The target is a type II toxin-antitoxin system HigB family toxin from Pseudomonadaceae.

Target sequence: MRLLGRDKLLPLKGKSEQIDKWISSWVSEIANANWKSPDELIEQYPSAQKVKEGHFSFCVCSSRYFIELTIAFAQGIAIITAPIKKL

Starting nanobody, numbered sequentially along the chain: QVQLVESGGGSVQAGGSLRLSCAASGYTLSSYRNGWFRQAPGKEREGVAALSWNGRYTYYADSVKGRFTVSLDNAKNTVYLQMNSLKPEDTALYYCAAGSLDRPFLKYPEFADYWGQGTQVTVSA

This is the structural model for those sequences.
């Protein structure tokens, strides 16, 4: 996938070493992914939640932070929209 | 209750092959990410190879890519590491590990919740 919007992750950078490593690995995995459908995304990330069509939420390192990813599967483009902290 | 038991380690000459096995009990392989780590003397524990819950997606460290193959057998609840074209720098204690599905591949030790005791692999020149 072509991954855009990596700068949206800056607020999470440096919160902990565990979060930094999680994000680094996640970014690499999304960039190297070749998901053709939502089912393939869920196969690789079973805990990802579909928020709405083409929008997925990922829990960051079992924390209260989530990353939202918008995906155009046909174009192979993934866009990070924002990290969202949930209570 | 979760147990990971590695086997298949040993001594081999450079260019040789070994197959490591990790028998898992207390959980089903599909409930976790599974992978292999290694630790050479005086070095940090490093991720070697890892699988998604269903074994369809894999990760390999650059140093082993093309030489090592990770796989699983759900019926035997066992993870394998096929190691070909072994080099002296592959000498290490090899660990099987399991981690939560909400994490990326088992690339860093911090992603693992459970560990085996390790099996020694020694590659002579």
């Amino acid at each position: 996938m072509r991954l855009l919007g990596r700068d949206k992750l800056l607020p999470l950078k440096g919160k902990s070493e565990q979060i930094d490593k999680w994000i680094s690995s996640w970014v690499s995995e999304i960039a190297n992914a070749n998901w053709k459908s939502p089912d393939e995304l869920i196969e690789q990330y079973p805990s990802a939640q579909k928020v709405k069509e083409g929008h997925f939420s990922f829990c960051v390192c079992s924390s209260r932070y989530f990353i939202e990813l918008t995906i155009a599967f046909a174009q192979g483009i993934a866009i990070i929209t924002a990290p969202i902290k949930k209570l | 209750q979760v147990q990971l038991v590695e086997s298949g380690g040993g001594s081999v000459q450079a260019g040789g092959s070994l197959r490591l096995s990790c028998a898992a009990s207390g959980y089903t392989l599909s409930s976790y990410r599974n992978g292999w780590f290694r630790q050479a003397p005086g070095k940090e524990r490093e991720g070697v190879a890892a699988l998604s819950w269903n074994g369809r997606y894999t990760y390999y460290a650059d140093s082993v890519k093309g030489r090592f193959t990770v796989s699983l057998d759900n019926a035997k609840n066992t993870v394998y590491l096929q190691m070909n074209s072994l080099k002296p720098e592959d000498t290490a204690l090899y660990y099987c590990a399991a981690g939560s599905l909400d994490r990326p591949f088992l690339k860093y030790p911090e992603f693992a919740d459970y560990w085996g005791q390790g099996t020694q692999v020694t590659v002579s020149a």

All structures and binding changes described here come from computation, and none has been checked by experiment.

The first candidate carries W53T/D102E, in CDR2 and CDR3 respectively, and its predicted binding is stronger than that of the starting nanobody. W53 lies against target P46 and hydrogen-bonds to the backbone of target E43, whereas the smaller threonine rests on target Q44 and bonds to its backbone. E102 gives up the aspartate's hydrogen bonds to target W22 and S62. Elsewhere, binder R33 gains a salt bridge to target E29, and binder Y57 reaches target A33 and N34. The benefit may come from this resettling, but it cannot be assigned to either replacement. The candidate becomes the template.

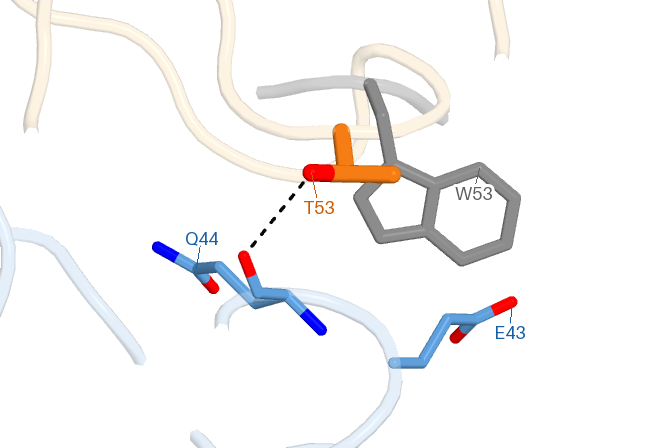
W53T near target E43 and Q44, with the old binder laid onto the new pose, the old side chain gray, the new one orange and target residues blue. The close-ups each come from a single predicted structure, whose polar contacts are dashed; the text counts only contacts that most of the models share.

F105Y, in CDR3, gives a large predicted gain. The ring still lies on target S28 and E29, and the backbone adds a hydrogen bond to target S25 alongside the one to E29. In CDR2, binder Y57 and T58 gain bonds to target E40 and N32. Tyrosine keeps the flat aromatic surface while adding a hydroxyl, which plausibly suits this polar helix face. It is kept in the template.

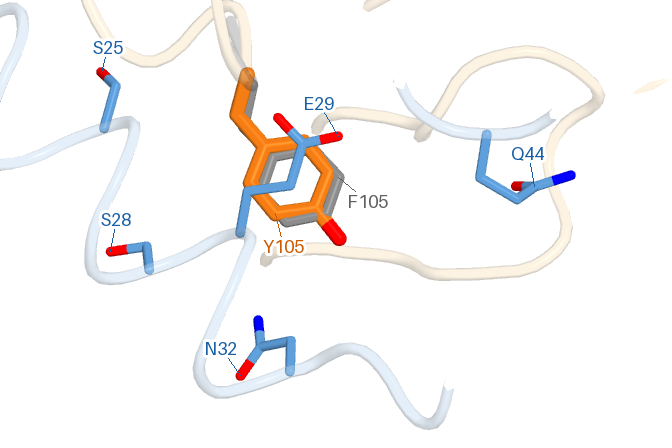
F105Y with target S25, S28, E29, N32 and Q44.

The CDR2 replacement N54T is computed to be unfavorable. Threonine settles against target E43, which asparagine only grazes, but binder S52 and T53 each lose a hydrogen bond to target Q44, and binder Y57 loses its bond to target E40. In this setting the new contact seems not to repay those losses, and the template stays as it is.

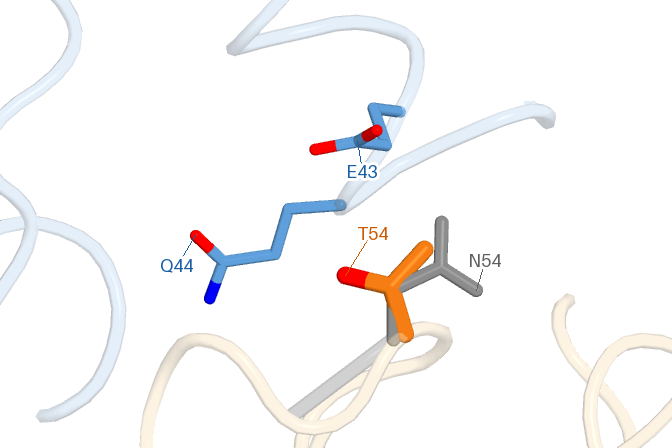
N54T beside target E43 and Q44.

P104S/Y105E, in CDR3, is strongly disfavored by the calculation. No reliable bound arrangement emerges. In the template, P104 nestles among target W22, S25, W26 and Y45. Serine offers these rings little nonpolar surface, and glutamate at 105 would bring a negative charge close to target E29. Either change could be responsible, and neither is kept.

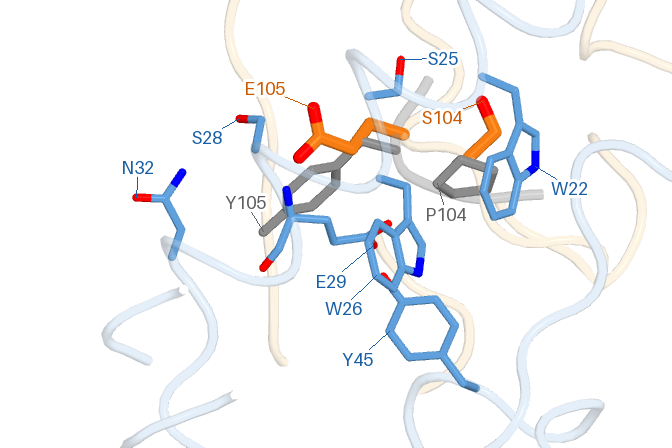
P104S/Y105E with target W22, S25, W26, S28, E29, N32 and Y45.

The next candidate pairs CDR2 and CDR3 replacements, N54T/R103T, and is predicted to boost binding. T54 now touches both target E43 and Q44 and hydrogen-bonds to the latter, while binder Y105 gains a bond to target N32. Since N54T alone is a predicted loss on the same template, R103T makes the difference, at least in the presence of T54. Its own contacts do not explain why, as both arginine and threonine merely brush the target. The pair enters the template.

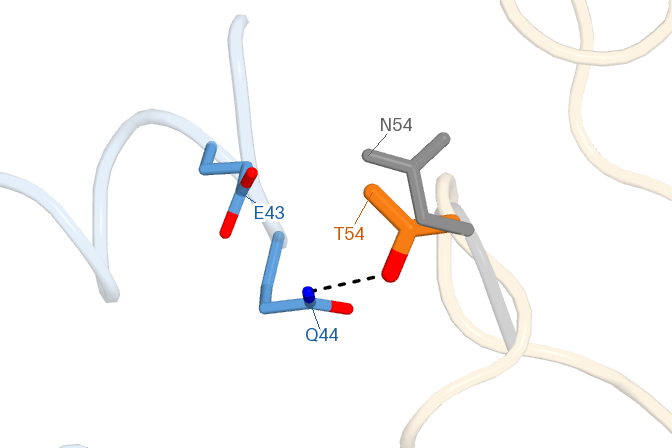
N54T, from the N54T/R103T candidate, beside target E43 and Q44.

With Y105L in CDR3, predicted binding is weaker. Leucine retains the contact and backbone bond with target E29, but loses tyrosine's hydrogen bonds to target S25 and N32 and its contact with S28. A branched aliphatic group apparently cannot span this stretch of helix as the ring does, so the template retains tyrosine.

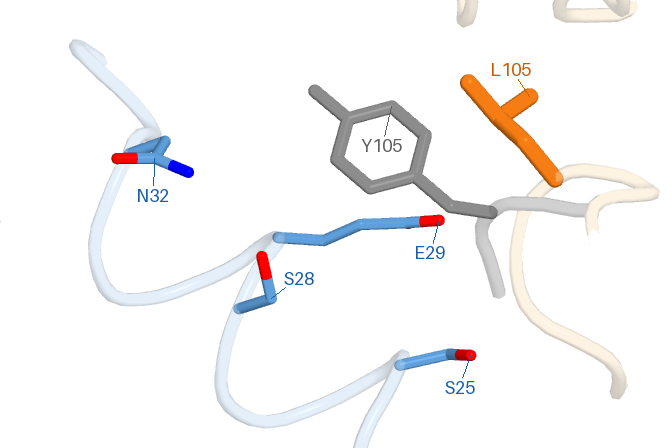
Y105L against target S25, S28, E29 and N32.

T54G/E102S, spanning CDR2 and CDR3, leaves predicted binding about the same. Glycine gives up threonine's close contacts with target E43 and Q44, but binder R56 moves against Q44 and bonds to it, perhaps in compensation. At 102, serine is as peripheral to target W22 and S47 as glutamate is. Neither side chain appears essential, and the template is unchanged.

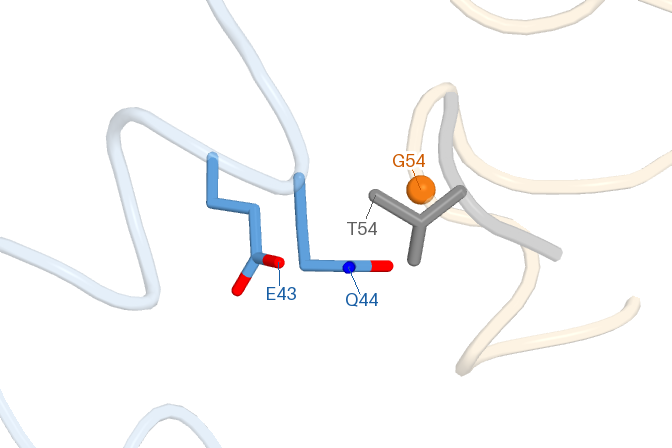
T54G beside target E43 and Q44.

Y108I, in CDR3, is predicted to diminish binding sharply. Tyrosine lies on target K21 and S24 and hydrogen-bonds to S24, while isoleucine keeps only the K21 contact. Binder S52 and T53 also lose their bonds to target Q44. Nonpolar bulk alone seems insufficient at 108, and the replacement is dropped.

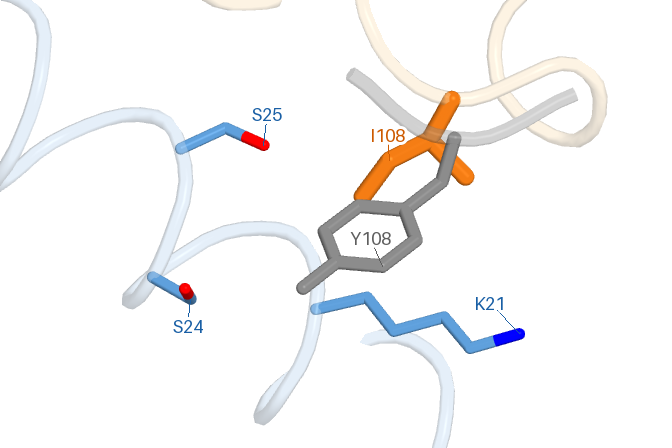
Y108I with target K21, S24 and S25.

Y57F, in CDR2, brings a large predicted loss. Tyrosine touches target A33, N34, W35 and Q44, and hydrogen-bonds to target E40 and the backbone of N34. Phenylalanine keeps only the Q44 contact, and new bonds from binder Y59 to target E29 and Q44 do not make up for this. The two residues differ by a single hydroxyl, which suggests that this group holds the ring in place. Y57 stays in the template.

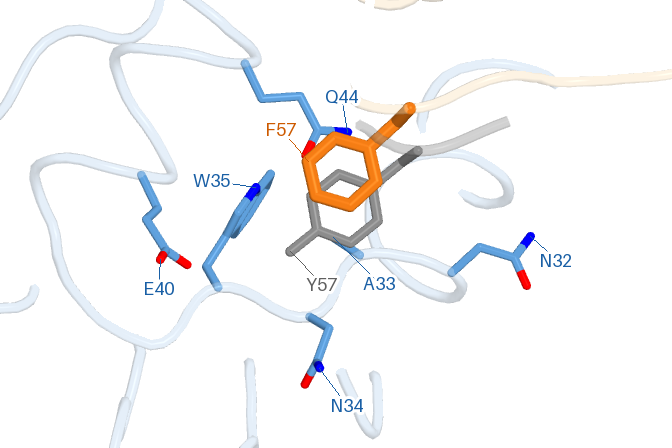
Y57F with target N32, A33, N34, W35, E40 and Q44.

The CDR3 replacement Y105Q is computed to be highly unfavorable and is set aside. Glutamine keeps the interactions with target E29 and forms a hydrogen bond to S28, but the bonds to target S25 and N32 disappear, as does the ring's packing on S28. Taken with the leucine and phenylalanine results, this suggests that position 105 benefits from an aromatic face and a polar tip together.

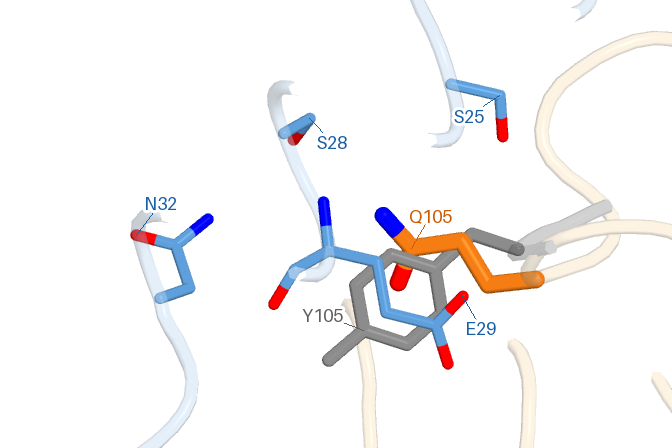
Y105Q against target S25, S28, E29 and N32.

For P104R, in CDR3, predicted binding is far weaker. The calculation finds no dependable placement for the nanobody. Proline is compact and restricts the loop backbone, and a long, charged arginine probably fits poorly among target W22, W26 and Y45. This replacement, made alone, points to the importance of P104, which the template keeps.

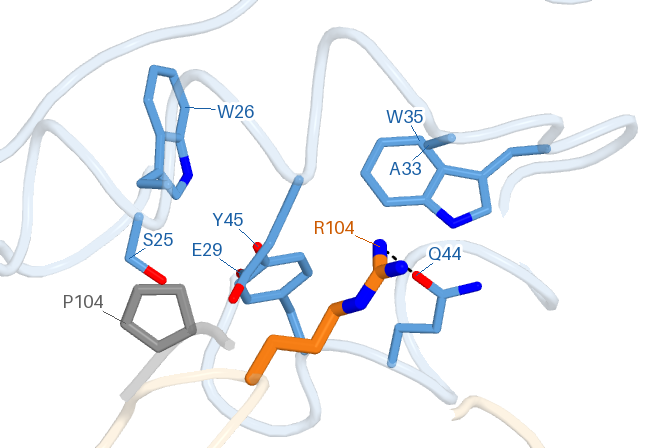
P104R with target S25, W26, E29, A33, W35, Q44 and Y45.

G55Y/T58Q, both in CDR2, is disfavored by the calculation. Glycine just reaches target Q44, whereas tyrosine finds no lasting partner, and Q58 loses the backbone hydrogen bond that T58 makes to target N32. Between them, binder R56 loses its salt bridge to target E43, and binder Y57 leaves target W35. The loop seems to be displaced, though by which replacement is unclear. Both are discarded.

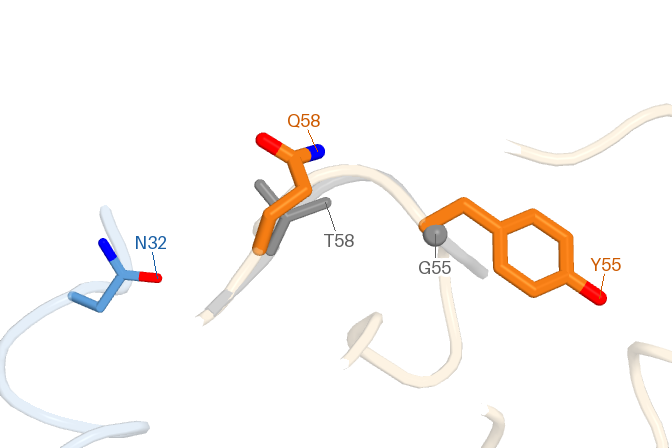
G55Y/T58Q with target N32.

S52T/L101Q, in CDR2 and CDR3, results in a predicted loss. T52 touches target Q44 but lacks serine's hydrogen bond to it. Q101 stays on target P46 but loses leucine's backbone bond to target S47, and binder T53 pulls away from Q44 and P46. The added methyl may crowd CDR2, or the polar amide may suit the proline less well. The pair does not separate these possibilities and is not adopted.

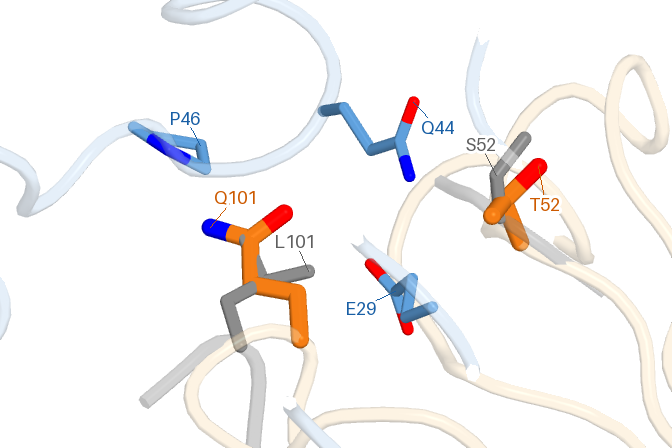
S52T/L101Q with target E29, Q44 and P46.

G55K, in CDR2, is predicted to diminish binding greatly. Although target E40 and E43 lie near this loop, lysine makes no stable contact with the target, and binder S52 and T54 lose their hydrogen bonds to target Q44. Glycine allows backbone angles that other residues resist, so the cost may lie in the shape of the turn. The template keeps G55.

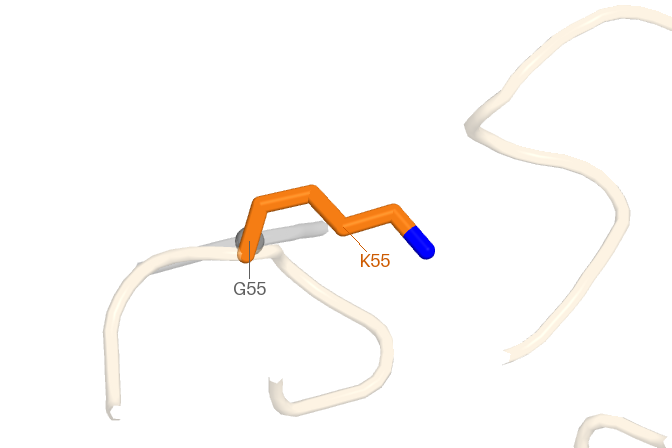
G55K, with no target residue close enough to be drawn.

Y57V/Y105N, in CDR2 and CDR3, is computed to be very unfavorable. Valine loses all of Y57's contacts and only skims target N32. Asparagine stays against target S25 and E29 but loses the S28 contact and the bonds to S25 and N32. Each position is sensitive to replacement on its own, so both may contribute, and the candidate is rejected.

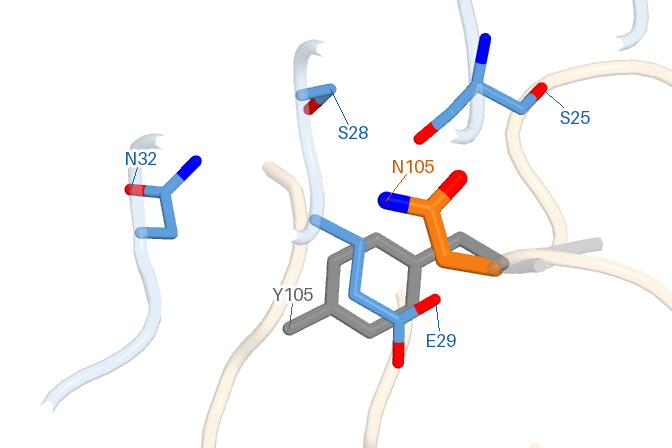
Y105N against target S25, S28, E29 and N32.

Predicted binding is weaker with G55N in CDR2. Asparagine has no steady partner on the target, and binder S52 and T53 rearrange their hydrogen bonds around target E43 and Q44. Asparagine often tolerates glycine-like backbone angles, which may explain why it costs less than lysine. Glycine remains in the template.

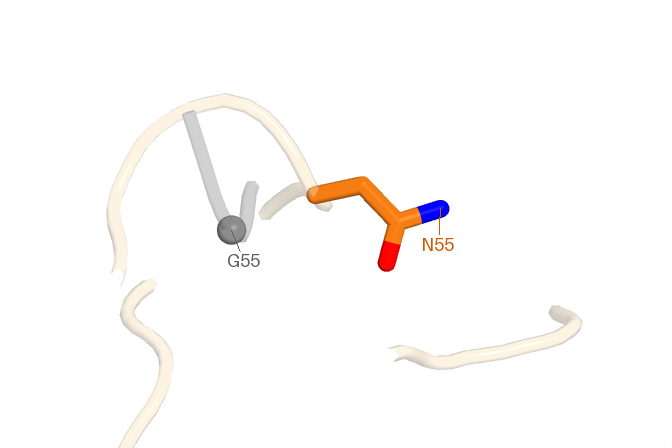
G55N, with no target residue near enough to be shown.

R33S/R56H, in CDR1 and CDR2, produces a large predicted loss. No trustworthy complex is obtained. In the template, R33 forms a salt bridge with target E29, and R56 with target E40 and E43. Serine is short and neutral, and histidine is mostly uncharged at neutral pH, so lost charge pairing is a likely cause, although each arginine's share is unknown. Both arginines stay.

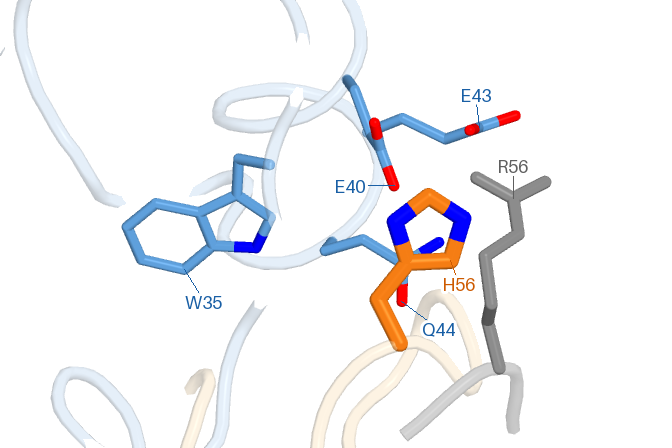
R56H with target W35, E40, E43 and Q44, the variant laid onto the earlier design's pose.

Y108S, in CDR3, is heavily disfavored by the calculation and is not kept. The nanobody again has no well-defined position. Serine has a hydroxyl but presumably lacks the reach and surface to cover target K21 and S24. As with isoleucine, supplying only one of tyrosine's properties seems inadequate.

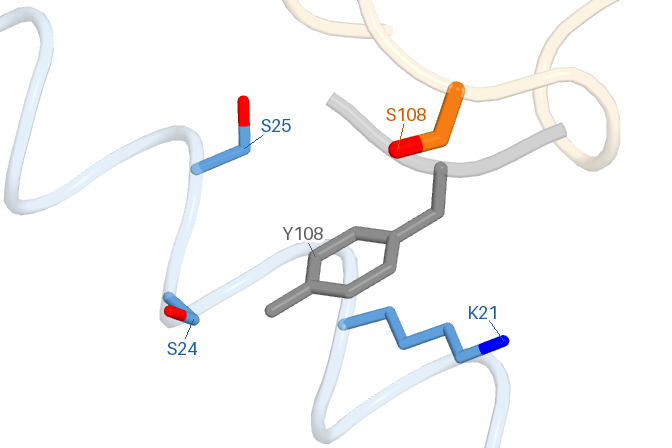
Y108S with target K21, S24 and S25.

The best design overall is the template carrying W53T/N54T/D102E/R103T/F105Y. Its predicted binding is far stronger than that of the starting nanobody, and its interface is modelled with confidence.

Final sequence: QVQLVESGGGSVQAGGSLRLSCAASGYTLSSYRNGWFRQAPGKEREGVAALSTTGRYTYYADSVKGRFTVSLDNAKNTVYLQMNSLKPEDTALYYCAAGSLETPYLKYPEFADYWGQGTQVTVSA

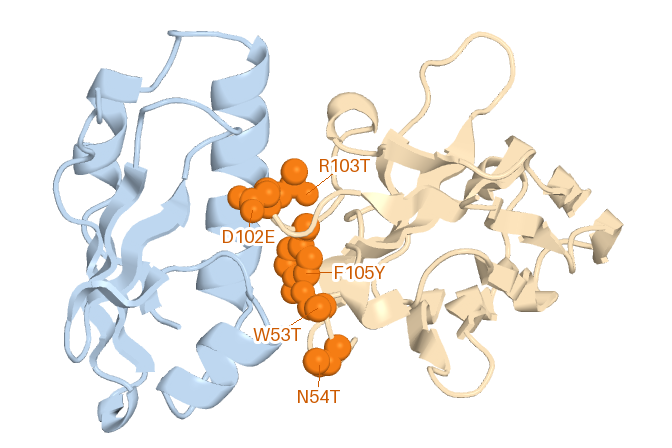
The whole final complex, with the target pale blue, the binder pale orange and side chains that differ from the start as orange spheres.

For this target, the predictions favor a CDR3 that places proline at 104 among target W22, W26 and Y45, tyrosine at 105 across target S25, S28, E29 and N32, and tyrosine at 108 on target K21 and S24. In CDR2 they favor tyrosine at 57, bonded to target N34 and E40, small hydroxyl-bearing residues at 52 and 53 around target Q44, and glycine at 55. Arginines at binder 33 and 56 complement the target's glutamates. Binder L101 on target P46, and binder K107, E110 and F111 along the helix from target Q18 to S28, complete the modelled interface, though none is tested alone. Binder positions 54 and 102 appear more tolerant, and T54 is favored when accompanied by T103. The predictions argue against removing the ring or hydroxyl of the three key tyrosines, replacing P104, adding a side chain at 55, or giving up both salt-bridging arginines.